Interviewer: The target is a GAF domain-containing protein from Sphingomonadaceae, possibly just one domain of it: MDVREARRVAALHDYDILDTPREAAFDEVANLAARLCGTSIAVVNLIDADRQFFKAEVGLDVRETPLETSFCAKAILEDDFLLVPDARLDPRFGCNPLVTGDPHLRFYAGALLKTDDGLPIGTLCVLDTEPRTLTELQQQALKVLANQVWAS

The starting design is a 64-residue minibinder: DNLRREMERLRAYFRTRNFYAFILAALILDSIDKIENGDGEDDRFYMEIIETLLRILRRVIARL

This is the structural model for those sequences.
């Protein structure tokens, strides 16, 4: 694990948020994101060293998955935001098992959750099984909500 | 109504002062537009969105 990844993971662990019960404040943000963007899936996702942990989720019914097929693991490599209108057309995701097989994901948009010193520890994201786009206001909604998720 | 006027004032005020407050006000106005231009079927849905956005906006303003 390189030094940058080690720092990121250590910062995440310092929050003591992994493997904790659902909290209304995080659930509210996930539900609001899904409603504002009109998507069937929304997640407050934390990217650990070897898995992703869903602090809040709408439409998934699971609390963690491996990283191998994670869209959010790619999103934390971006500067601020990842938008994938149709995953079949994106070279990063076109062969992803979640796209080529069940659940046939098509759409992803994710705003980074960052520490005060800028380390990306997760995402607030929305997903759908149909191709989509988001208005600029919808994209900004995700960014603002991601910034405000820690304020509670 | 009075909420629309207040949000328009806040959106204008925060446009150059606080981007998060500006976007939150814009989202509330968008939701009000959905209610006013709709047929009433989705009014409760958008009212719940407005209530949640207002709580978040108040928190953002309180920290300024």
């Amino acid at each position: 694990m390189d030094v940058r990844e080690a720092r990121r993971v250590a910062a995440l662990h310092d929050y003591d948020i992994l493997d904790t019960p659902r909290e209304a404040a995080f659930d509210e943000v996930a539900n609001l994101a899904a409603r504002l963007c009109g998507t069937s899936i929304a997640v407050v996702n934390l990217i650990d060293a070897d898995r992703q942990f869903f602090k809040a989720e709408v439409g998934l019914d699971v609390r963690e998955t491996p990283l191998e097929t994670s869209f959010c693991a790619k999103a934390i490599l971006e500067d601020d935001f990842l938008l994938v209108p149709d995953a079949r057309l994106d070279p990063r995701f076109g062969c992803n098992p979640l796209v080529t097989g069940d659940p046939h994901l098509r759409f992803y948009a994710g705003a980074l959750l960052k520490t005060d010193d800028g380390l990306p520890i997760g995402t607030l994201c929305v997903l759908d099984t149909e191709p989509r786009t988001l208005t600029e206001l919808q994209q900004q909604a995700l960014k603002v909500l991601a910034n405000q998720v820690w304020a509670s | 109504d009075n909420l629309r006027r207040e949000m328009e004032r806040l959106r204008a005020y925060f446009r150059t002062r606080n981007f998060y407050a500006f976007i939150l006000a814009a989202l509330i106005l968008d939701s009000i537009d959905k209610i006013e231009n709709g047929d009433g079927e989705d009014d409760r849905f958008y009212m719940e969105i407005i209530e949640t956005l207002l709580r978040i906006l108040r928190r953002v303003i309180a920290r300024l």

Where do the two meet?

Designer: On a helical face of the target. Its Leu32, Leu36, Leu137, Ala141, Val144 and Leu145 form a hydrophobic patch, bordered by Glu28, Arg35, Gln140, Asn147, Gln148 and Ala151. The binder lays its second and third helices across this face. All the structures and outcomes here come from computation, not measurement.

Interviewer: The first trial is D30L. The binder's Asp30, in helix 2, rests against the target's Leu137. What happens with a leucine there?

Designer: It ranks far worse than the starting design, and the complex has no reliable predicted arrangement. Pairing two leucines sounds attractive, but this position may need a polar side chain. The contacts don't settle the cause.

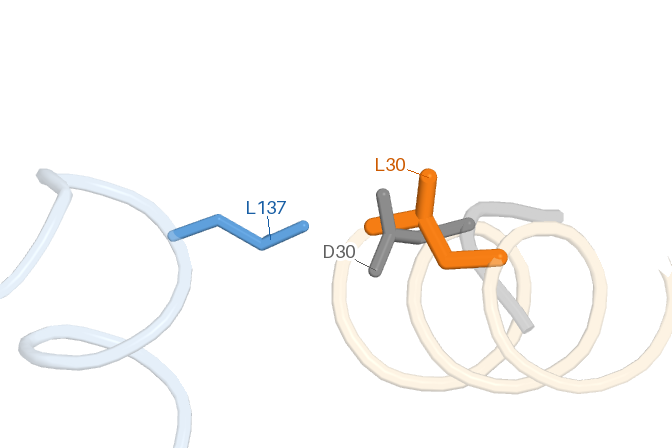
D30L beside the target's Leu137, with the old side chain in gray, the new one in orange and target residues in blue. Throughout, dashed lines are the polar contacts of just the one model drawn; some don't hold up in repeat predictions, and the text doesn't count them.

Interviewer: Leu24, on the same binder helix, packs against the target's Val144. What does L24A do?

Designer: Predicted binding is greatly reduced, and the binder's placement becomes uncertain. Alanine keeps only a methyl group, so it probably leaves a gap where leucine covers the hydrophobic valine.

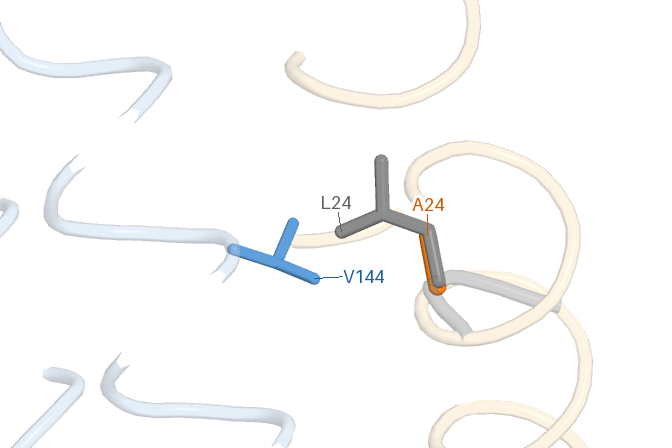
L24A, overlaid on the earlier design's pose, with the target's Val144.

Interviewer: The binder's Tyr20, also in helix 2, touches the target's Val144 and Asn147 and hydrogen-bonds to the latter. How does Y20L fare?

Designer: Computed binding goes down sharply, again without a trustworthy pose. Leucine offers a nonpolar surface but cannot form side-chain hydrogen bonds, which may matter beside the target's amide groups.

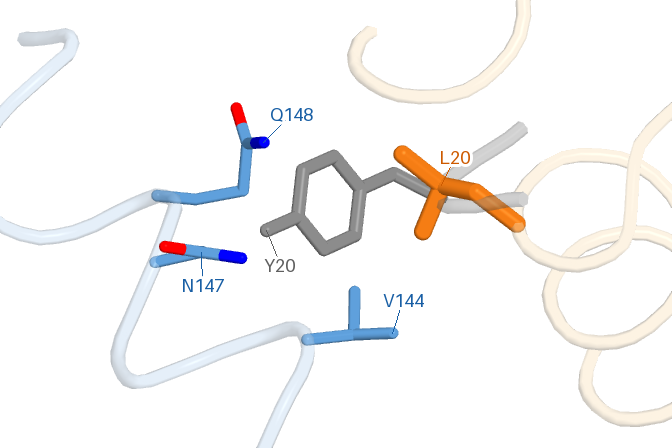
Y20L with the target's Val144, Asn147 and Gln148.

Interviewer: In helix 3, the binder's Glu48 forms a salt bridge with the target's Arg35. What about E48K?

Designer: It is predicted to be deleterious, and no dependable pose emerges. Lysine reverses the charge, presumably turning attraction to Arg35 into repulsion. The starting design remains the current lead.

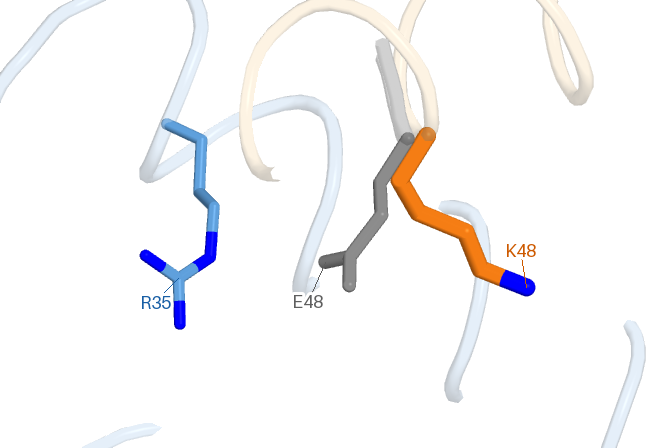
E48K with the target's Arg35.

Interviewer: Ala26, in the binder's helix 2, only grazes the target's Leu137. What comes of A26E?

Designer: It ranks far better and becomes the current lead. Glu26 packs against Leu137. A likely reading is that its methylene groups reach a surface alanine is too short to cover, while its carboxylate can stay in water.

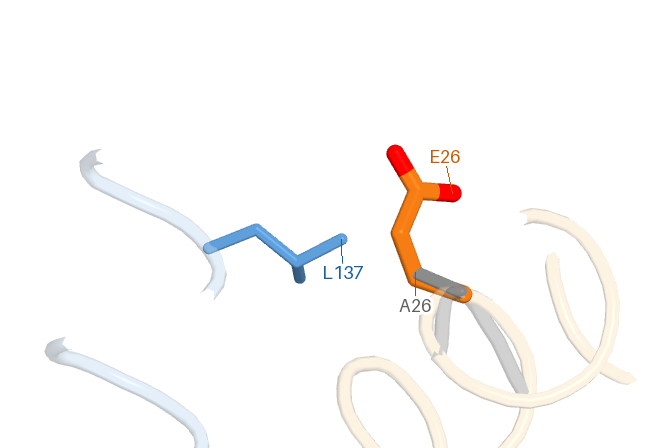
A26E with the target's Leu137.

Interviewer: With the binder's Glu26 now lying against that leucine, how does E26M compare?

Designer: Predicted binding is reduced, so glutamate stays. Methionine also packs against the target's Leu137, which means the contact alone doesn't explain the difference. Reach seems to be only part of it, and glutamate's charge or polarity may contribute too.

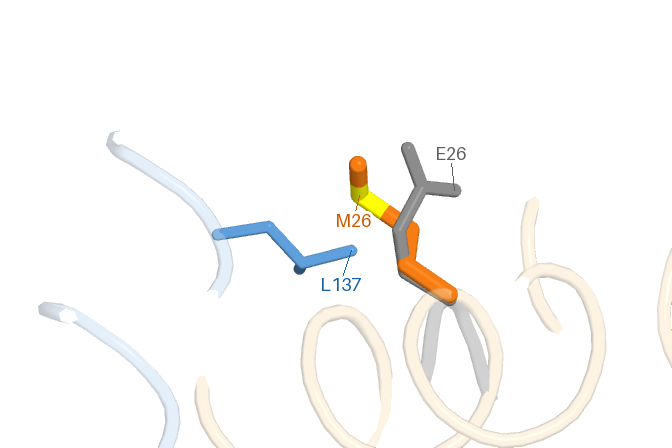
E26M with the target's Leu137.

Interviewer: Back to the binder's Glu48 and its salt bridge with the target's Arg35. What is the result of E48R?

Designer: It ranks far worse than the current lead. The new arginine sits close to Arg35, putting two positive charges together. As with lysine, the likely cost is a lost attraction plus an added repulsion.

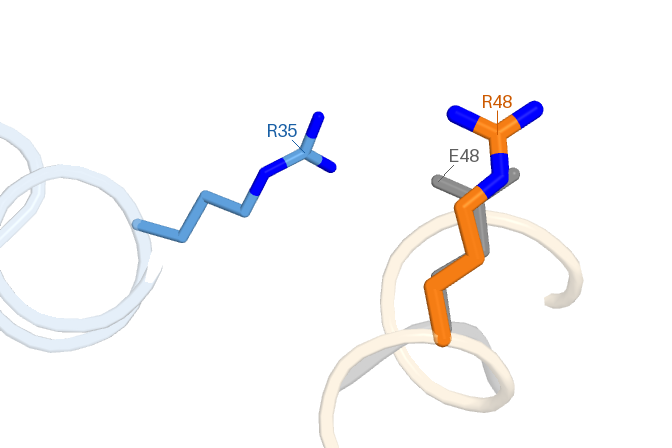
E48R with the target's Arg35.

Interviewer: Helix 3 has another salt bridge, from the binder's Arg55 to the target's Glu28. What does R55Q do?

Designer: Computed binding goes down. Gln55 makes only glancing contact with Glu28. Glutamine is polar, but it is shorter and uncharged, so it probably cannot replace arginine's pull on the carboxylate.

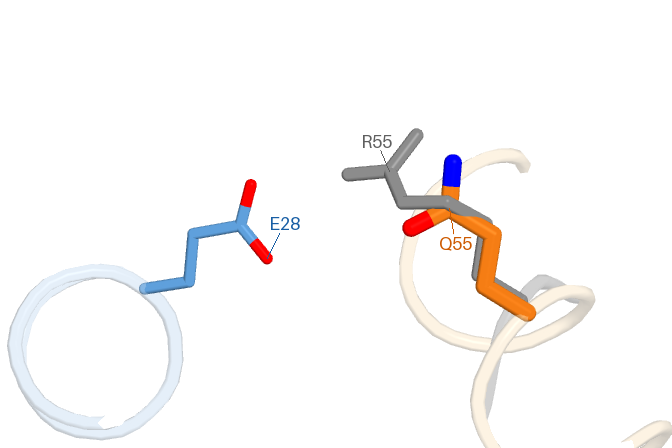
R55Q with the target's Glu28.

Interviewer: And E48N, which puts a neutral amide in place of the binder glutamate paired with the target's Arg35?

Designer: That mutation is predicted to be deleterious. Asn48 hardly reaches Arg35, and the salt bridge is gone. Since the design suffers even without a like charge, the attraction itself seems useful. Glu48 stays.

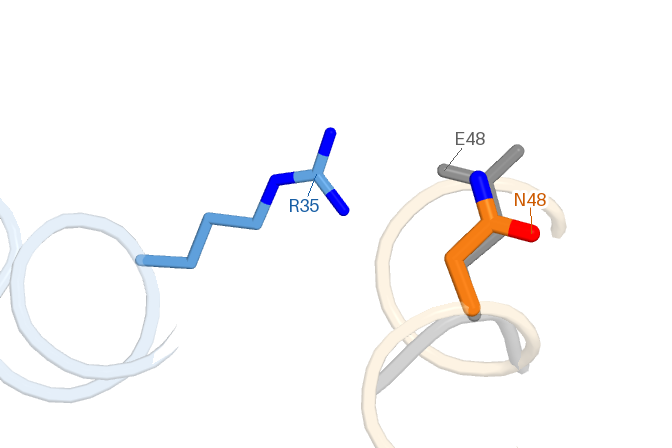
E48N with the target's Arg35.

Interviewer: L24W enlarges the binder leucine that sits against the target's Val144. How does it rank?

Designer: Far worse, with no convincing placement of the binder. Tryptophan's rigid double ring may be too bulky for the space between the helices. Taken with the alanine result, this suggests the position needs a hydrophobic side chain of about leucine's size.

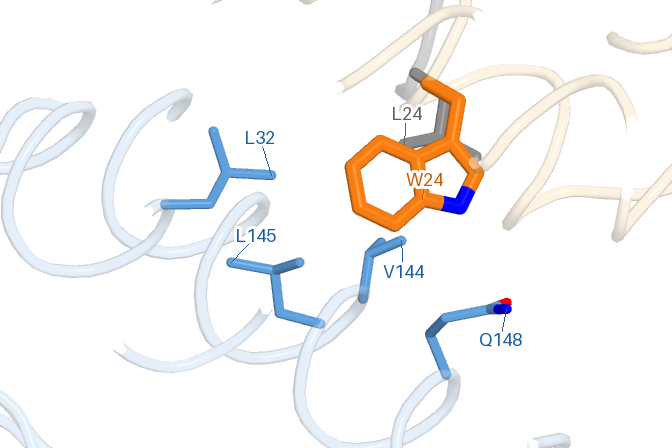
L24W with the target's Leu32, Val144, Leu145 and Gln148.

Interviewer: D30N keeps the shape of the binder's Asp30, next to the target's Leu137, but removes its charge. What follows?

Designer: Predicted binding is reduced, although Asn30 still packs against Leu137. Both neutral replacements fall behind aspartate, and the nonpolar one falls further. That points to a role for the negative charge, though no charged partner on the target is evident to explain it.

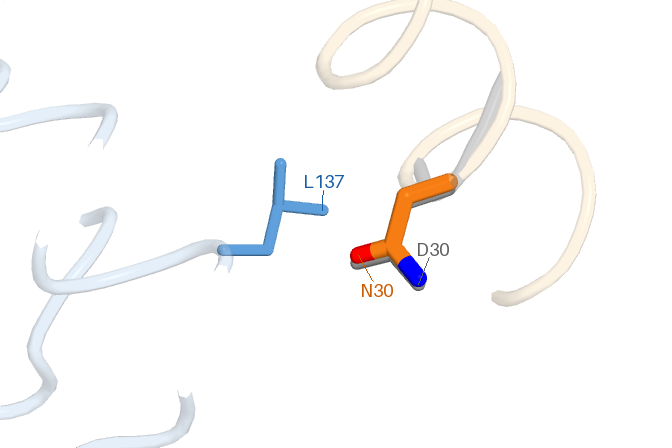
D30N with the target's Leu137.

Interviewer: The binder's Tyr20 still touches the target's Val144 and hydrogen-bonds to Asn147. What happens with Y20D?

Designer: Computed binding goes up substantially, and this becomes the current lead, carrying Glu26 and Asp20. The aspartate keeps contact with Val144 and hydrogen-bonds to both Asn147 and Gln148. The binder's Ile23 also gains contact with the target's Leu137. Tyrosine and aspartate can both accept hydrogen bonds, while leucine cannot, so I infer that polar pairing matters more here than bulk. A compact carboxylate suits two neighboring amides.

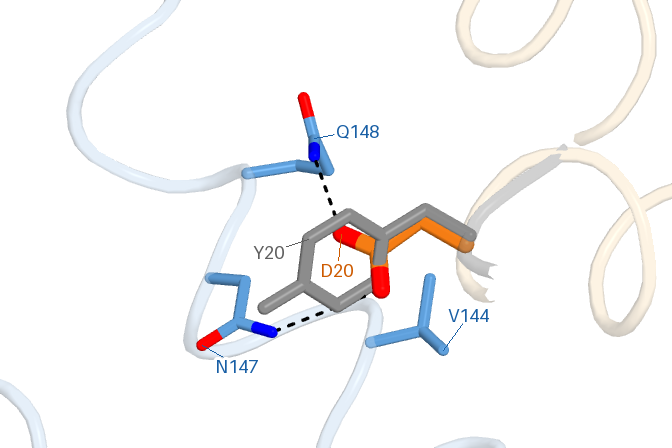
Y20D with the target's Val144, Asn147 and Gln148.

Interviewer: Arg59, in the binder's helix 3, lightly brushes the target's Glu28 and Ser152. What about R59P?

Designer: It is predicted to be strongly deleterious. Pro59 has no consistent target contact, and over on helix 2, Asp20 loses its hydrogen bond to the target's Asn147. Proline lacks the backbone NH that a helix relies on, so it may distort helix 3 and shift the wider interface. This trial cannot separate that effect from the loss of arginine.

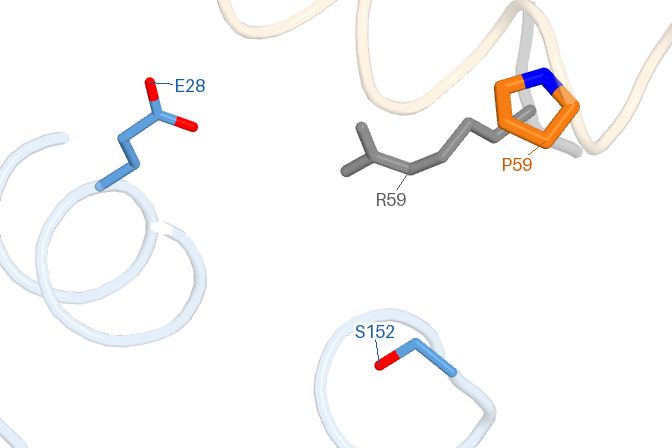
R59P with the target's Glu28 and Ser152.

Interviewer: Near the binder's C-terminus, Arg63 hydrogen-bonds to the target's Gln148 in the current lead. What does R63K do?

Designer: Predicted binding is essentially unchanged, and the current lead keeps arginine. Lys63 loses that bond and just skims the target's Ala151. The bond apparently adds little, or keeping a long, positive side chain is enough at this edge.

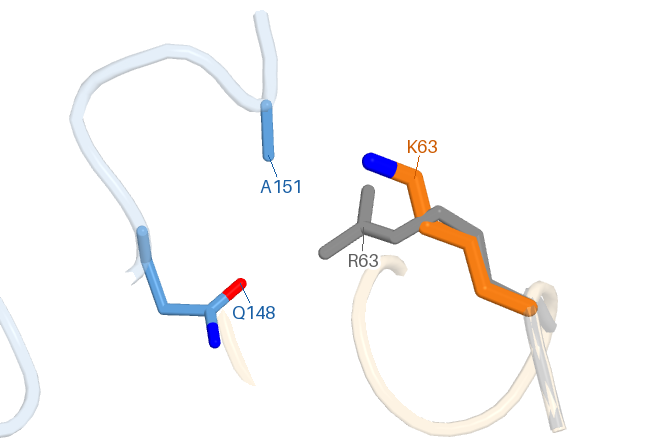
R63K with the target's Gln148 and Ala151.

Interviewer: The binder's Leu27, in helix 2, nestles among the target's Leu36, Leu137 and Ala141. How does its isomer do, in L27I?

Designer: It ranks worse. Ile27 keeps Leu137 and Ala141 but loses Leu36, which the binder's Ile49 now touches. Isoleucine branches closer to the backbone, so its shape probably fills this hollow less well, despite similar size and hydrophobicity.

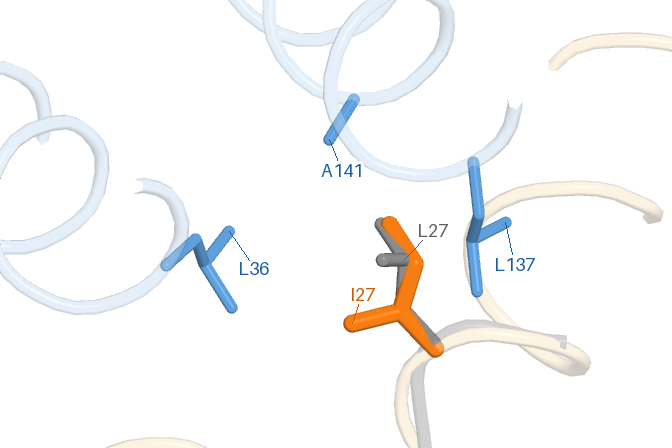
L27I with the target's Leu36, Leu137 and Ala141.

Interviewer: Phe45, in the binder's helix 3, lies against the target's Arg35. What is the effect of F45E?

Designer: It is predicted to be roughly neutral, and it isn't carried forward. Glu45 makes little contact with Arg35, while the binder's Arg63 gains a hydrogen bond to the backbone of the target's Ala151. An opposite charge nearby doesn't guarantee a salt bridge, and the aromatic ring seems dispensable.

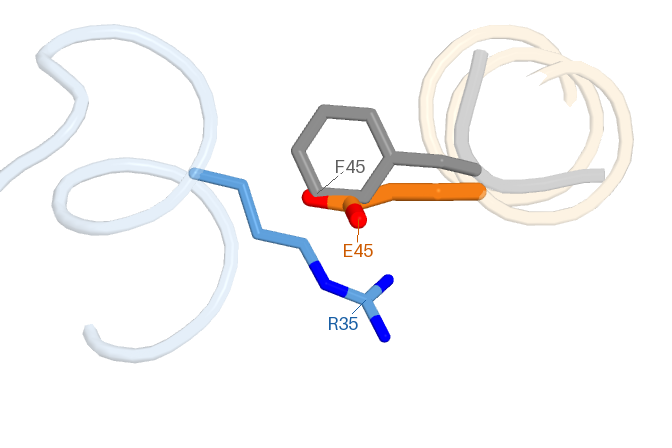
F45E with the target's Arg35.

Interviewer: D1S changes the binder's first residue, which is in a loop and has no lasting contact with the target. How does it fare?

Designer: Predicted binding is improved, making this the current lead. Ser1 doesn't engage the target either. Far along the chain, the binder's Arg63 now packs against the target's Ala151, but the contacts don't explain how a change at the N-terminus would help. Any effect is presumably indirect.

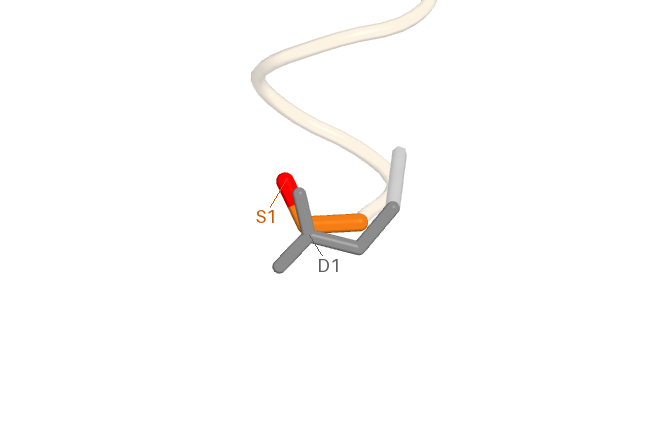
D1S, with no target residue near enough to be drawn.

Interviewer: Which design is best overall?

Designer: The one combining A26E, Y20D and D1S. It ranks far better than the start, and its interface is predicted with confidence. In this model, the binder's Asp20 keeps its hydrogen bond to the target's Gln148, though not the one to Asn147, and the binder's Arg59 joins Arg55 in pairing with the target's Glu28.

The final sequence is: SNLRREMERLRAYFRTRNFDAFILAELILDSIDKIENGDGEDDRFYMEIIETLLRILRRVIARL

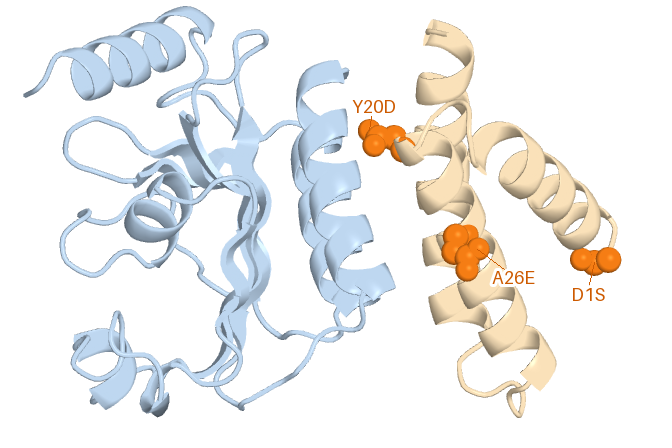
The whole final complex, with the target in pale blue, the binder in pale orange and the side chains that differ from the start as orange spheres.

Interviewer: So what does this target want from a binder?

Designer: The predictions favor a closely fitted hydrophobic center with polar and charged residues around it. On the binder's helix 2, that means Leu24 against the target's Val144, and Leu27 among its Leu36, Leu137 and Ala141. The binder's Phe19, Ile23, Ile49, Thr52, Leu53, Ile56 and Val60 add packing, though no trial varies them.

Around that center, the predictions favor Asp20 facing the target's Gln148, and Glu26 and Asp30 beside its Leu137. On helix 3, they favor complementary charges, with Glu48 for the target's Arg35 and Arg55 for its Glu28. Binder positions 45 and 63 tolerate the one substitution tried at each, and serine is preferred to aspartate at position 1 for unclear reasons.

They argue against shrinking or enlarging Leu24, changing the branching of Leu27, and using nonpolar side chains at binder positions 20, 26 or 30, even with a hydrophobic target residue next door. They also disfavor removing the charge of Asp30 or of the salt-bridging Glu48 and Arg55, placing a positive charge at position 48, and putting proline into helix 3.